Target, an HTH cro/C1-type domain-containing protein from Flavobacterium (possibly one domain of it): MSTTKKIYKINNYICEFIRTNWFKPGDSNDKLAAFFVVHDSIIAKIKSADNYNIPVHTLSKICYYKEITLSDFFKILEKEYGEKLYEDYFEEKK
Starting binder, an antibody Fv made of VH and VL: VH: QVQLTESGPGLVAPSQSLSITCTVSGFTTNYGWDHWVRQPPGKGLEWLVVIYYDDEKYYNSALKSRLSISKDNSKSQVFLKMNSLQTDDTAMYYCARILSRRYWGQGTTLTVSS VL: DIELTQSPATLSVTPGDSVSLSCRASQSVDISLHWYQQKSHESPRLLIKYAKLLESGIPSRFSGSGSGTDFTLSINSVETEDFGMYFCQQSDEFPRTFGGGTKLEIK

Computed backbone of the complex, before any changes:
């Protein structure tokens, strides 16, 4: 039978923000992985629309190479997404 | 109280080299992003270089062949060196550290003159 | 290199006026645009980071807006302490670059 999975909105907003604001169109996964000093599979997960539960340490490293603290990163997210940022999850058919 | 203080030679002759030191006090860590920026008299700001906590460095492309940056974490110091000085290198030189706030030194003047 | 063009070059106002300063980038910098104030004989002072975030300790009469290529710094009810130079700066790519500045002066 069909199953559903929980899509945690905070993870999606984090990844959406990163790929739309910090990844340039046409940047290769290798270029981005080298810049952020992360494995290229992490870049691929952020680029996809899939529900990626980004680890805090990975987020911290990405923010480091953009010269931004985690506190300022989340202030930017609040301005971008407003109260939607605090919604829990929605369900999606797998 | 965080304080950044630049110290340098003040006056140098053309073709010589510049060495400026930024001394950082009031931090309990060397974490941060350390930048150098200059400002010619009566003109705007020009970014020069950054050194990251993990020693990654990024340079103003027009000046890269003449610039170097390094740090000594045991002394809480960041060093800027610039070779082949010309009169248009005359400027106020600032160090800055980005972290929870953006901290700036008061600057040190460099005059390049014969 | 990303060129930032600030306008106007000079803005003459009376204390109490509200003003807007423009910064236009030669290519998109998304939200990686910051605003600095610099008074005579002083170091630059960060006002706004990432287009819209007010730096700690900066009065709420300062605000920022925009994304992409067009950015605005707004000062609601200018005070005498606000006169000086204003620079925008991008951190989207290296090299970092500053705009040429806008001078805010008393009319």
């Amino acid at each position: 039978m069909s199953t559903t999975k929980k899509i945690y909105k905070i993870n999606n907003y984090i990844c959406e923000f990163i790929r739309t604001n910090w990844f340039k169109p046409g940047d290769s996964n290798d270029k981005l992985a080298a810049f952020f000093v992360v494995h290229d599979s992490i870049i691929a997960k952020i680029k996809s629309a899939d529900n990626y539960n980004i680890p805090v340490h990975t987020l911290s490293k990405i923010c480091y190479y953009k010269e931004i603290t985690l506190s300022d990163f989340f202030k930017i997210l609040e301005k971008e997404y407003g109260e939607k940022l605090y919604e829990d999850y929605f369900e999606e058919k797998k | 109280q965080v304080q950044l203080t630049e110290s340098g030679p003040g006056l140098v002759a053309p073709s010589q080299s510049l060495s400026i030191t930024c001394t950082v006090s009031g931090f309990t860590t060397n974490y941060g992003w350390d930048h150098w920026v200059r400002q010619p008299p009566g003109k705007g700001l020009e970014w020069l270089v950054v050194i990251y906590y993990d020693d990654e460095k990024y340079y103003n492309s027009a000046l890269k062949s003449r610039l170097s940056i390094s740090k000594d974490n045991s002394k809480s110091q960041v060093f800027l060196k610039m070779n082949s000085l010309q009169t248009d290198d005359t400027a106020m030189y600032y160090c800055a550290r980005i972290l929870s706030r953006r901290y700036w030194g008061q600057g040190t003047t460099l005059t390049v003159s014969s | 290199d990303i060129e930032l063009t600030q306008s106007p070059a000079t803005l003459s106002v009376t204390p109490g006026d509200s003003v807007s300063l423009s910064c236009r980038a030669s290519q998109s910098v998304d939200i990686s645009l910051h605003w600095y104030q610099q008074k005579s004989h002083e170091s630059p002072r960060l006002l706004i980071k990432y287009a819209k975030l007010l730096e700690s300790g900066i009065p709420s009469r300062f605000s920022g807006s925009g994304s992409g290529t067009d950015f605005t710094l707004s000062i609601n009810s200018v005070e005498t302490e606000d006169f000086g130079m204003y620079f925008c700066q991008q951190s989207d790519e290296f090299p970092r670059t500053f705009g040429g500045g806008t001078k805010l002066e008393i009319k």

The site is a patch of helices and loops on the target. Its center is an aromatic stretch, Tyr64 and Tyr65, followed by Lys66, Glu67 and Ile68. Around it lie Phe17, Asn21, Trp22 and Lys24 on one side and Asp72, Lys75, Ile76 and Lys79 on the other. It therefore offers rings, greasy spots and charges of both signs. Residues are numbered sequentially along each chain, not by an antibody scheme.

In the starting model, VH covers the tyrosines with Tyr31, Trp33, Tyr52, Tyr53 and Asp54, while His35 hydrogen-bonds to Glu67. VL reaches the lysines and isoleucines: Asp30 and Asp92 pair with Lys24, Lys49 with Asp72, and Arg96 with Glu67, while Ile31, Tyr50 and Leu53 supply nonpolar contact.

Nobody has tested these designs at the bench; every structure and every outcome here is computed. Each round tries replacements on the baseline, the best design so far.

What happens if VL carries Y50H + D92W, one replacement in CDR-L2 and one in CDR-L3?

Prediction: the pair performs level with the baseline in silico, so the baseline stays. Tyr50 packs on the target's Ile68 and Ile76; His50 keeps both and adds Asp72. Asp92 gives up its salt bridge with Lys24, and Trp92 packs on that lysine instead. Asp30 also loses its link to Lys24. Perhaps the broad Trp surface makes up for some of the lost charge pairing.

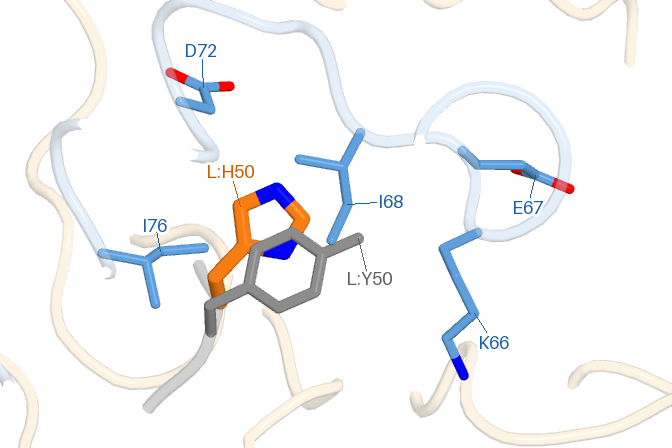
VL Y50H, with the old side chain in gray, the new one in orange and the target's Lys66, Glu67, Ile68, Asp72 and Ile76 in blue. Throughout, dashed lines are the polar contacts of just the one model drawn; some don't hold up in repeat predictions, and the text doesn't count them.

Can a rigid residue serve in CDR-L2 while CDR-L3 gains a hydroxyl? The round is VL L53P + F94Y.

Prediction: this version underperforms the baseline by a wide margin in silico and is dropped. Leu53 packs on the target's Lys75, Ile76 and Lys79, whereas Pro53 holds only Lys79. Tyr94 gains a hydrogen bond to Glu67, but VH Tyr52 loses its own to the same residue. The smaller nonpolar contact at position 53 is a likely contributor, though the round doesn't separate the two replacements.

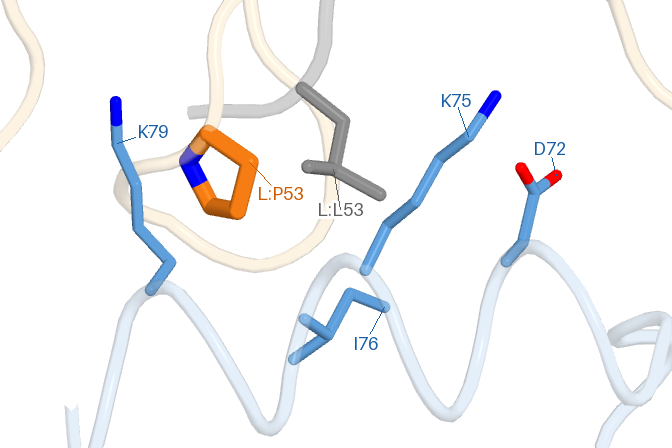
VL L53P beside the target's Asp72, Lys75, Ile76 and Lys79.

How much does the interface depend on the large ring at VH position 52? Here Y52G in CDR-H2 is joined by VL F94L in CDR-L3.

Prediction: no real difference from the baseline in silico, and neither replacement is kept. Tyr52 packs on Tyr64, Tyr65 and Glu67 and hydrogen-bonds to Glu67; Gly52 has little more than a brush with Tyr64. Leu94 makes no lasting contact. Elsewhere, VH Trp33 shifts from Ile68 to Tyr65, and VH Glu56 hydrogen-bonds to Tyr65. Those neighbors may cover for the missing ring.

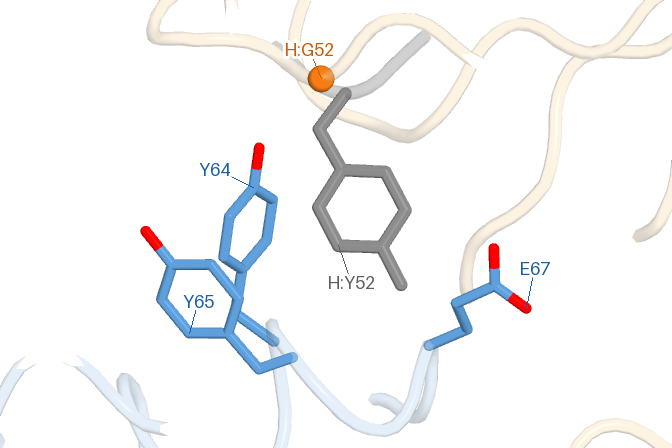
VH Y52G beside the target's Tyr64, Tyr65 and Glu67.

Would a bigger ring and a stiffer turn suit CDR-H2? The next pair is VH Y53W + D54P.

Prediction: in silico the result is a tie, and the baseline is unchanged. Trp53 keeps the backbone hydrogen bond to Tyr64 but not the packing that Tyr53 has. Asp54 contacts both tyrosines, and Pro54 holds neither. VH Glu56 now packs on and hydrogen-bonds to Tyr65, while VL Asp92 adds a salt bridge with Lys66. These gains plausibly balance the losses.

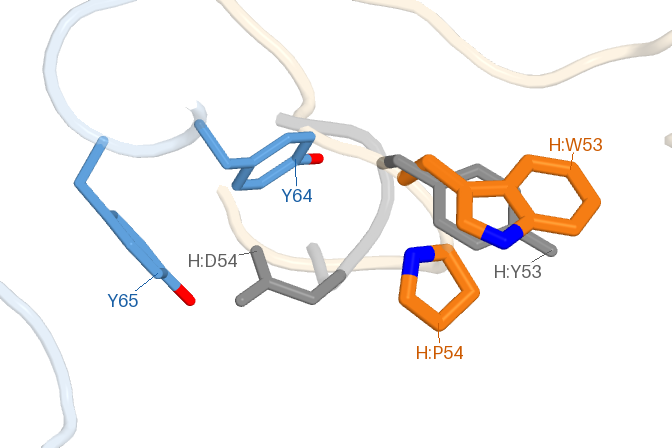
VH Y53W + D54P beside the target's Tyr64 and Tyr65.

What if both chains lose a tyrosine, through VH Y52V in CDR-H2 and VL Y50E in CDR-L2?

Prediction: the double replacement underperforms by a large margin in silico and goes no further. Val52 barely meets Tyr64, losing the wider contact of Tyr52. Glu50 still packs on Ile68 and Ile76, but nearby VL Ile31 lets go of Ile76 and VL Leu53 lets go of Lys79. A charged side chain is probably a poor partner for two isoleucines, although the effects of the two replacements can't be split here.

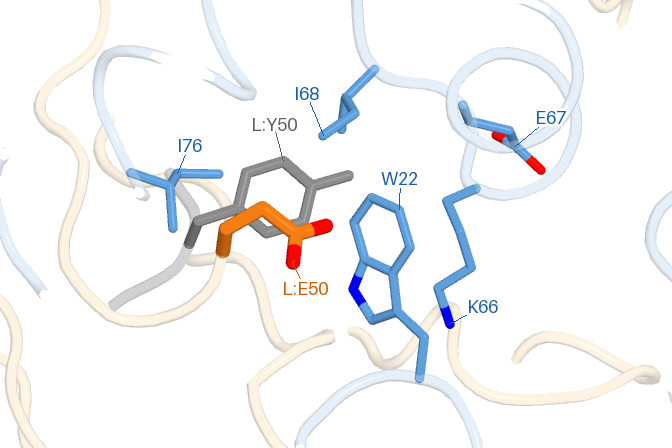
VL Y50E beside the target's Trp22, Lys66, Glu67, Ile68 and Ile76.

Can a small polar side chain stand in for Tyr52? This round pairs VH Y52N with T28S in CDR-H1.

Prediction: the design neither outperforms nor underperforms the baseline in silico, which carries on as before. Asn52 packs on Tyr64 alone, without the contacts Tyr52 makes to Tyr65 and Glu67. Position 28 has no steady target contact before or after. VH Trp33 and Glu56 both move onto Tyr65, which may again cushion the loss.

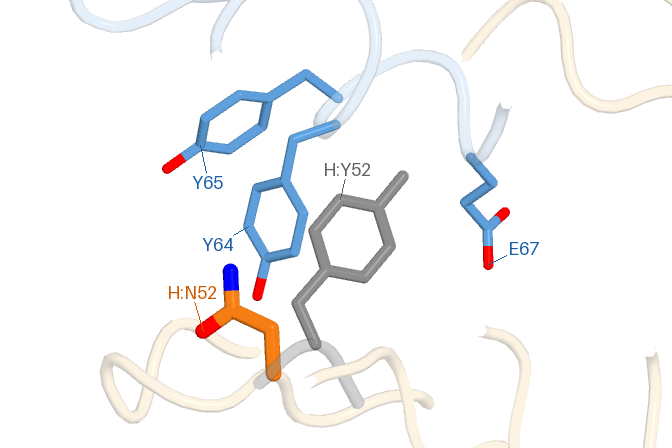
VH Y52N beside the target's Tyr64, Tyr65 and Glu67.

What does a change of charge do on the light chain? The replacements are VL S32D in CDR-L1 and K52S in CDR-L2.

Prediction: this pair outperforms the baseline in silico, and both replacements are carried forward. Ser32 has no steady contact, while Asp32 forms a salt bridge with the target's Lys66. Ser52 still packs on Lys79, as Lys52 does. A likely reason is better charge matching, with an acid added near one lysine and a like charge removed near another. Credit belongs to the pair, since neither replacement is tried alone.

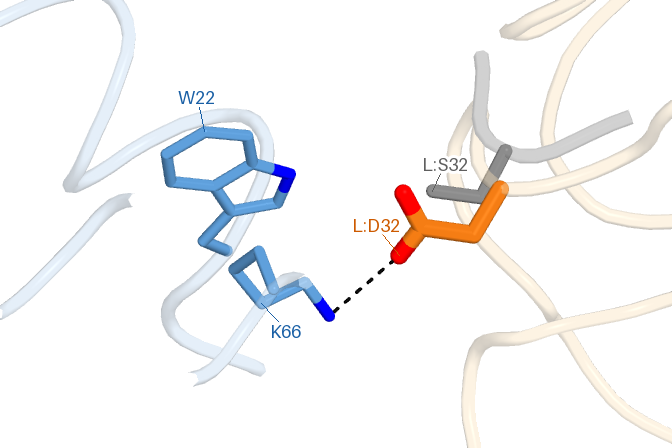
VL S32D beside the target's Trp22 and Lys66.

Could CDR-H1 work with positive charge in place of aromatic rings? The test is VH Y31K + W33R.

Prediction: the outcome is on a par with the new baseline in silico, so the aromatic pair stays. Tyr31 packs on Tyr64; Lys31 reaches it through a backbone hydrogen bond instead. Arg33 keeps Trp33's hydrogen bond to the backbone of Tyr64 and its packing on Tyr64 and Glu67, losing only Ile68. Arginine's positive charge beside Glu67 may help it fit.

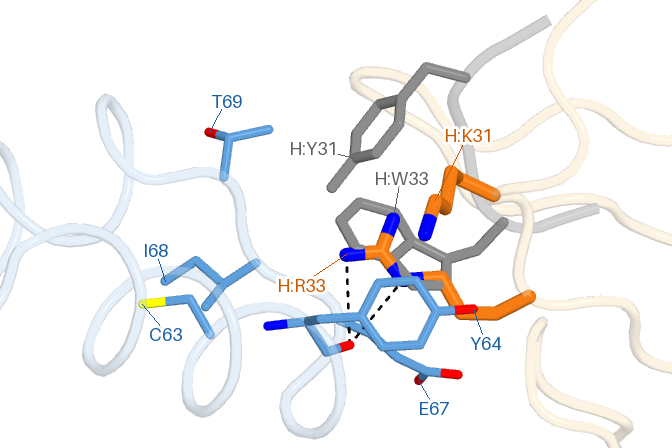
VH Y31K + W33R beside the target's Cys63, Tyr64, Glu67, Ile68 and Thr69.

Are two aspartates at the edges of the site worth their charge? This round has VH D54A in CDR-H2 and VL D30S in CDR-L1.

Prediction: the trimmed version outperforms the baseline in silico, and both replacements join it. Ala54 keeps the backbone hydrogen bond to Tyr64 but drops Asp54's side-chain bond and packing; VH Glu56 takes up both kinds of contact with Tyr64. Ser30 gives up the salt bridge with Lys24, still packs on Asn21 and hydrogen-bonds to its backbone. VL Asp92 continues to pair with Lys24, so the lost charge may have been partly redundant. Again, the pair shares the credit.

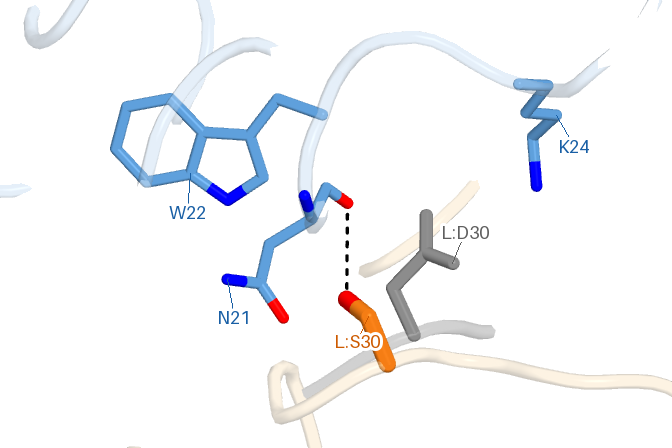
VL D30S beside the target's Asn21, Trp22 and Lys24.

Does the tyrosine patch need aromatic partners at VH 33 and 53? W33I + Y53K removes both.

Prediction: in silico this design draws with the baseline, which is retained. Ile33 still packs on Tyr64 and Glu67 but loses Ile68 and the hydrogen bond to the backbone of Tyr64. Lys53 preserves both contacts of Tyr53, its packing on Tyr64 and its backbone hydrogen bond. The nonpolar bulk of isoleucine may be enough to hold much of Trp33's place.

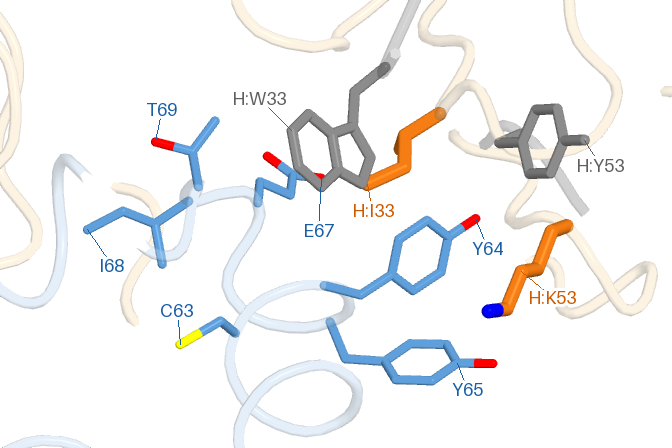
VH W33I + Y53K beside the target's Cys63, Tyr64, Tyr65, Glu67, Ile68 and Thr69.

What if a short side chain replaces Tyr52 while CDR-L3 swaps an acid for an amide? The pair is VH Y52T + VL D92Q.

Prediction: the two designs are evenly matched in silico, and nothing is carried forward. Thr52 scarcely touches Tyr64, so most of Tyr52's contact disappears. Gln92 loses the salt bridge with Lys24 but hydrogen-bonds to Lys66 and to the backbone of Asn21. An amide's ability to form several hydrogen bonds may offset the missing charge.

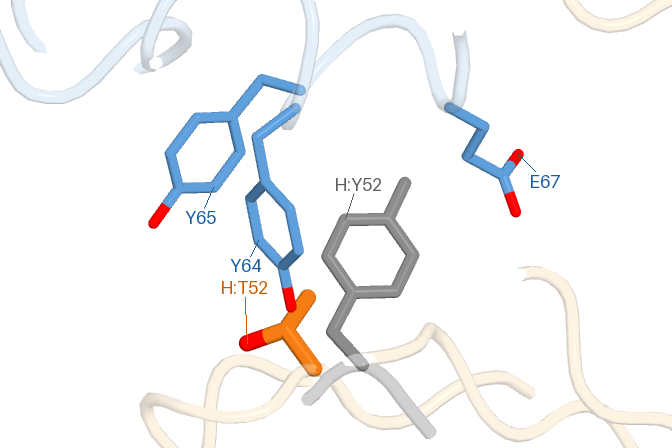
VH Y52T beside the target's Tyr64, Tyr65 and Glu67.

Can glutamine at 92 do better with a large ring next door? VL D92Q + E93W puts both in CDR-L3.

Prediction: there is no clear gain or loss against the baseline in silico, so it stands. Gln92 again exchanges the Lys24 salt bridge for hydrogen bonds to Lys66 and the backbone of Asn21. Trp93 packs on Lys24, which Glu93 hardly meets. That new packing may compensate for the lost ion pair.

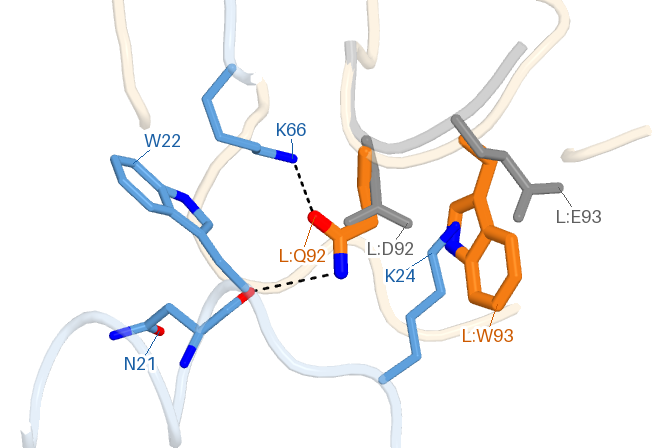
VL D92Q + E93W beside the target's Asn21, Trp22, Lys24 and Lys66.

Is a polar side chain needed at VH 35? H35M in CDR-H1 is tested along with Y58F in CDR-H2.

Prediction: the combination underperforms the baseline in silico and is set aside. His35 hydrogen-bonds to Glu67, but Met35 has no steady target contact. Phe58 gains packing on the target's Phe35, while VH Trp33 loses Ile68 and its hydrogen bond to the backbone of Tyr64. Methionine's inability to replace the polar link to Glu67 may contribute, though Y58F is not ruled out.

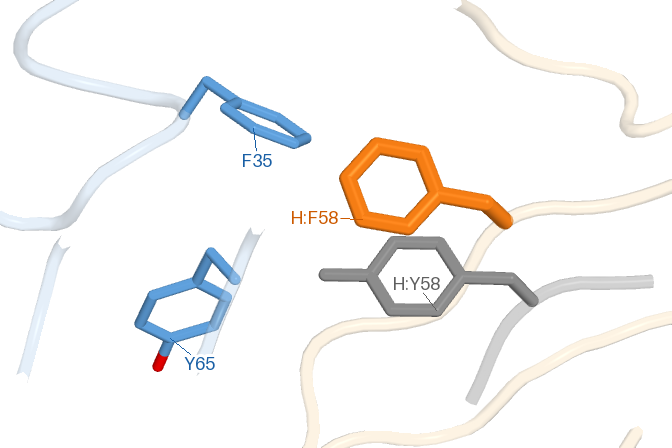
VH Y58F beside the target's Phe35 and Tyr65.

How does glutamate at VL 50 fare on the improved baseline? Y50E returns, now with VH I98P in CDR-H3.

Prediction: this design also underperforms in silico, and the baseline is kept. Tyr50 hydrogen-bonds to the backbone of Glu67; Glu50 doesn't, though it still packs on Ile68 and Ile76. Pro98, like Ile98, only grazes Glu67. As before, a charge against the isoleucines is a plausible problem, but the proline may share the blame.

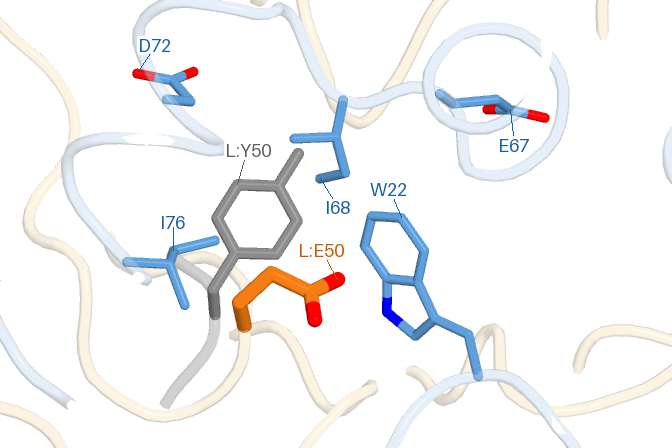
VL Y50E beside the target's Trp22, Glu67, Ile68, Asp72 and Ile76.

What do a proline at VH 54 and a ring at VL 92 do together? The replacements are A54P + D92F.

Prediction: the change leaves the design roughly equal to the baseline in silico, and the baseline remains. Pro54 loses Ala54's backbone hydrogen bond to Tyr64, and VH Glu56 loses its contacts there too. Phe92 packs on Lys24 in place of the salt bridge, while VL Ser30 gains a hydrogen bond to Asn21. The contacts don't clearly explain why these changes even out.

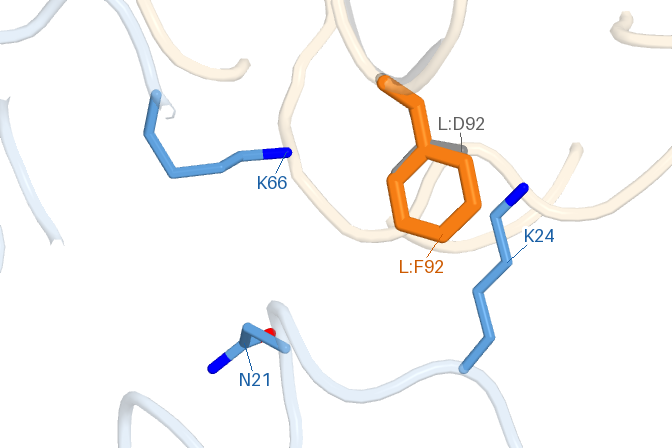
VL D92F beside the target's Asn21, Lys24 and Lys66.

Does the hydroxyl of VL Tyr50 matter, and can VH 56 reverse its charge? The round is VH E56R + VL Y50F.

Prediction: in silico it matches the baseline without displacing it. Arg56 gives up Tyr64, keeps packing on Tyr65 and hydrogen-bonds to the backbone of the target's Phe35. Phe50 loses the hydrogen bond to the backbone of Glu67 but still packs on Ile68 and Ile76. The retained aromatic contact may account for much of the tolerance at position 50.

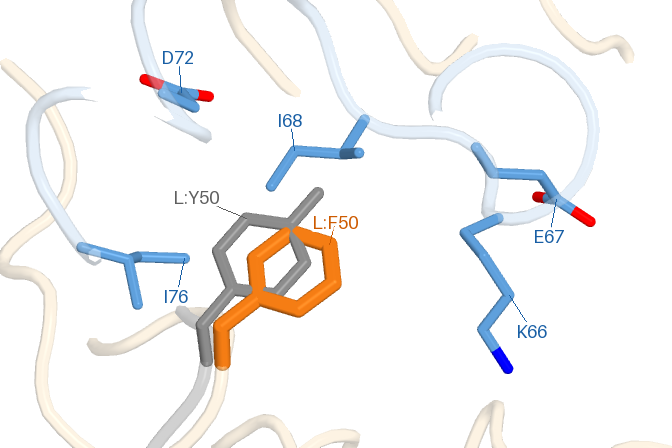
VL Y50F beside the target's Lys66, Glu67, Ile68, Asp72 and Ile76.

The overall best is thus the baseline with VH D54A and VL D30S + S32D + K52S. It outperforms the starting design by a large margin in silico, and its predicted interface is confident.

Final binder, VH and VL: VH: QVQLTESGPGLVAPSQSLSITCTVSGFTTNYGWDHWVRQPPGKGLEWLVVIYYADEKYYNSALKSRLSISKDNSKSQVFLKMNSLQTDDTAMYYCARILSRRYWGQGTTLTVSS VL: DIELTQSPATLSVTPGDSVSLSCRASQSVSIDLHWYQQKSHESPRLLIKYASLLESGIPSRFSGSGSGTDFTLSINSVETEDFGMYFCQQSDEFPRTFGGGTKLEIK

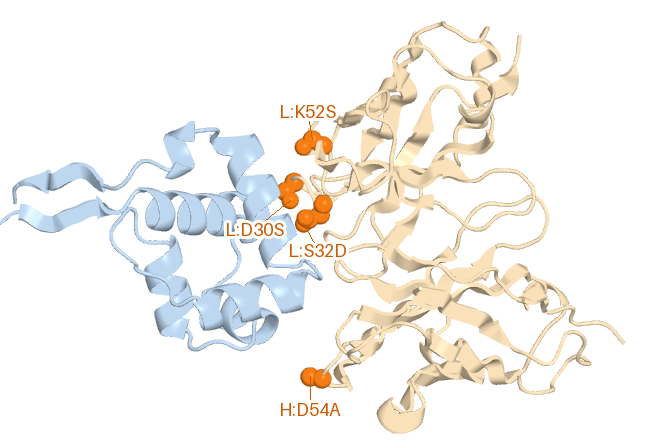
The whole final complex, with the target in pale blue, the binder in pale orange and the side chains that differ from the start as orange spheres.

What does this target want from a binder? The predictions favor a heavy chain that covers Tyr64 and Tyr65 and a light chain that matches the surrounding charges and isoleucines. On VH, Trp33, Tyr52 and Tyr53 provide much of the contact, yet each tolerates replacement in at least some pairs, so no single ring looks essential. A polar residue at 35 that can reach Glu67 is the cautious choice. At 54, small alanine belongs to a winning pair, with Glu56 serving the tyrosines nearby.

On VL, an acid at 32 suits Lys66, and serine works at 30 and 52 within the winning pairs. Position 50 accepts Tyr, Phe or His against Ile68 and Ile76; glutamate is best avoided, since it appears in two losing pairs, although never alone. Leucine at 53 looks worth keeping, and proline there is a risk. Position 92 is forgiving: an acid, an amide or a large ring can each find a partner around Lys24. Above all, the predictions favor placing charge where it meets its opposite, and keeping it off the greasy spots.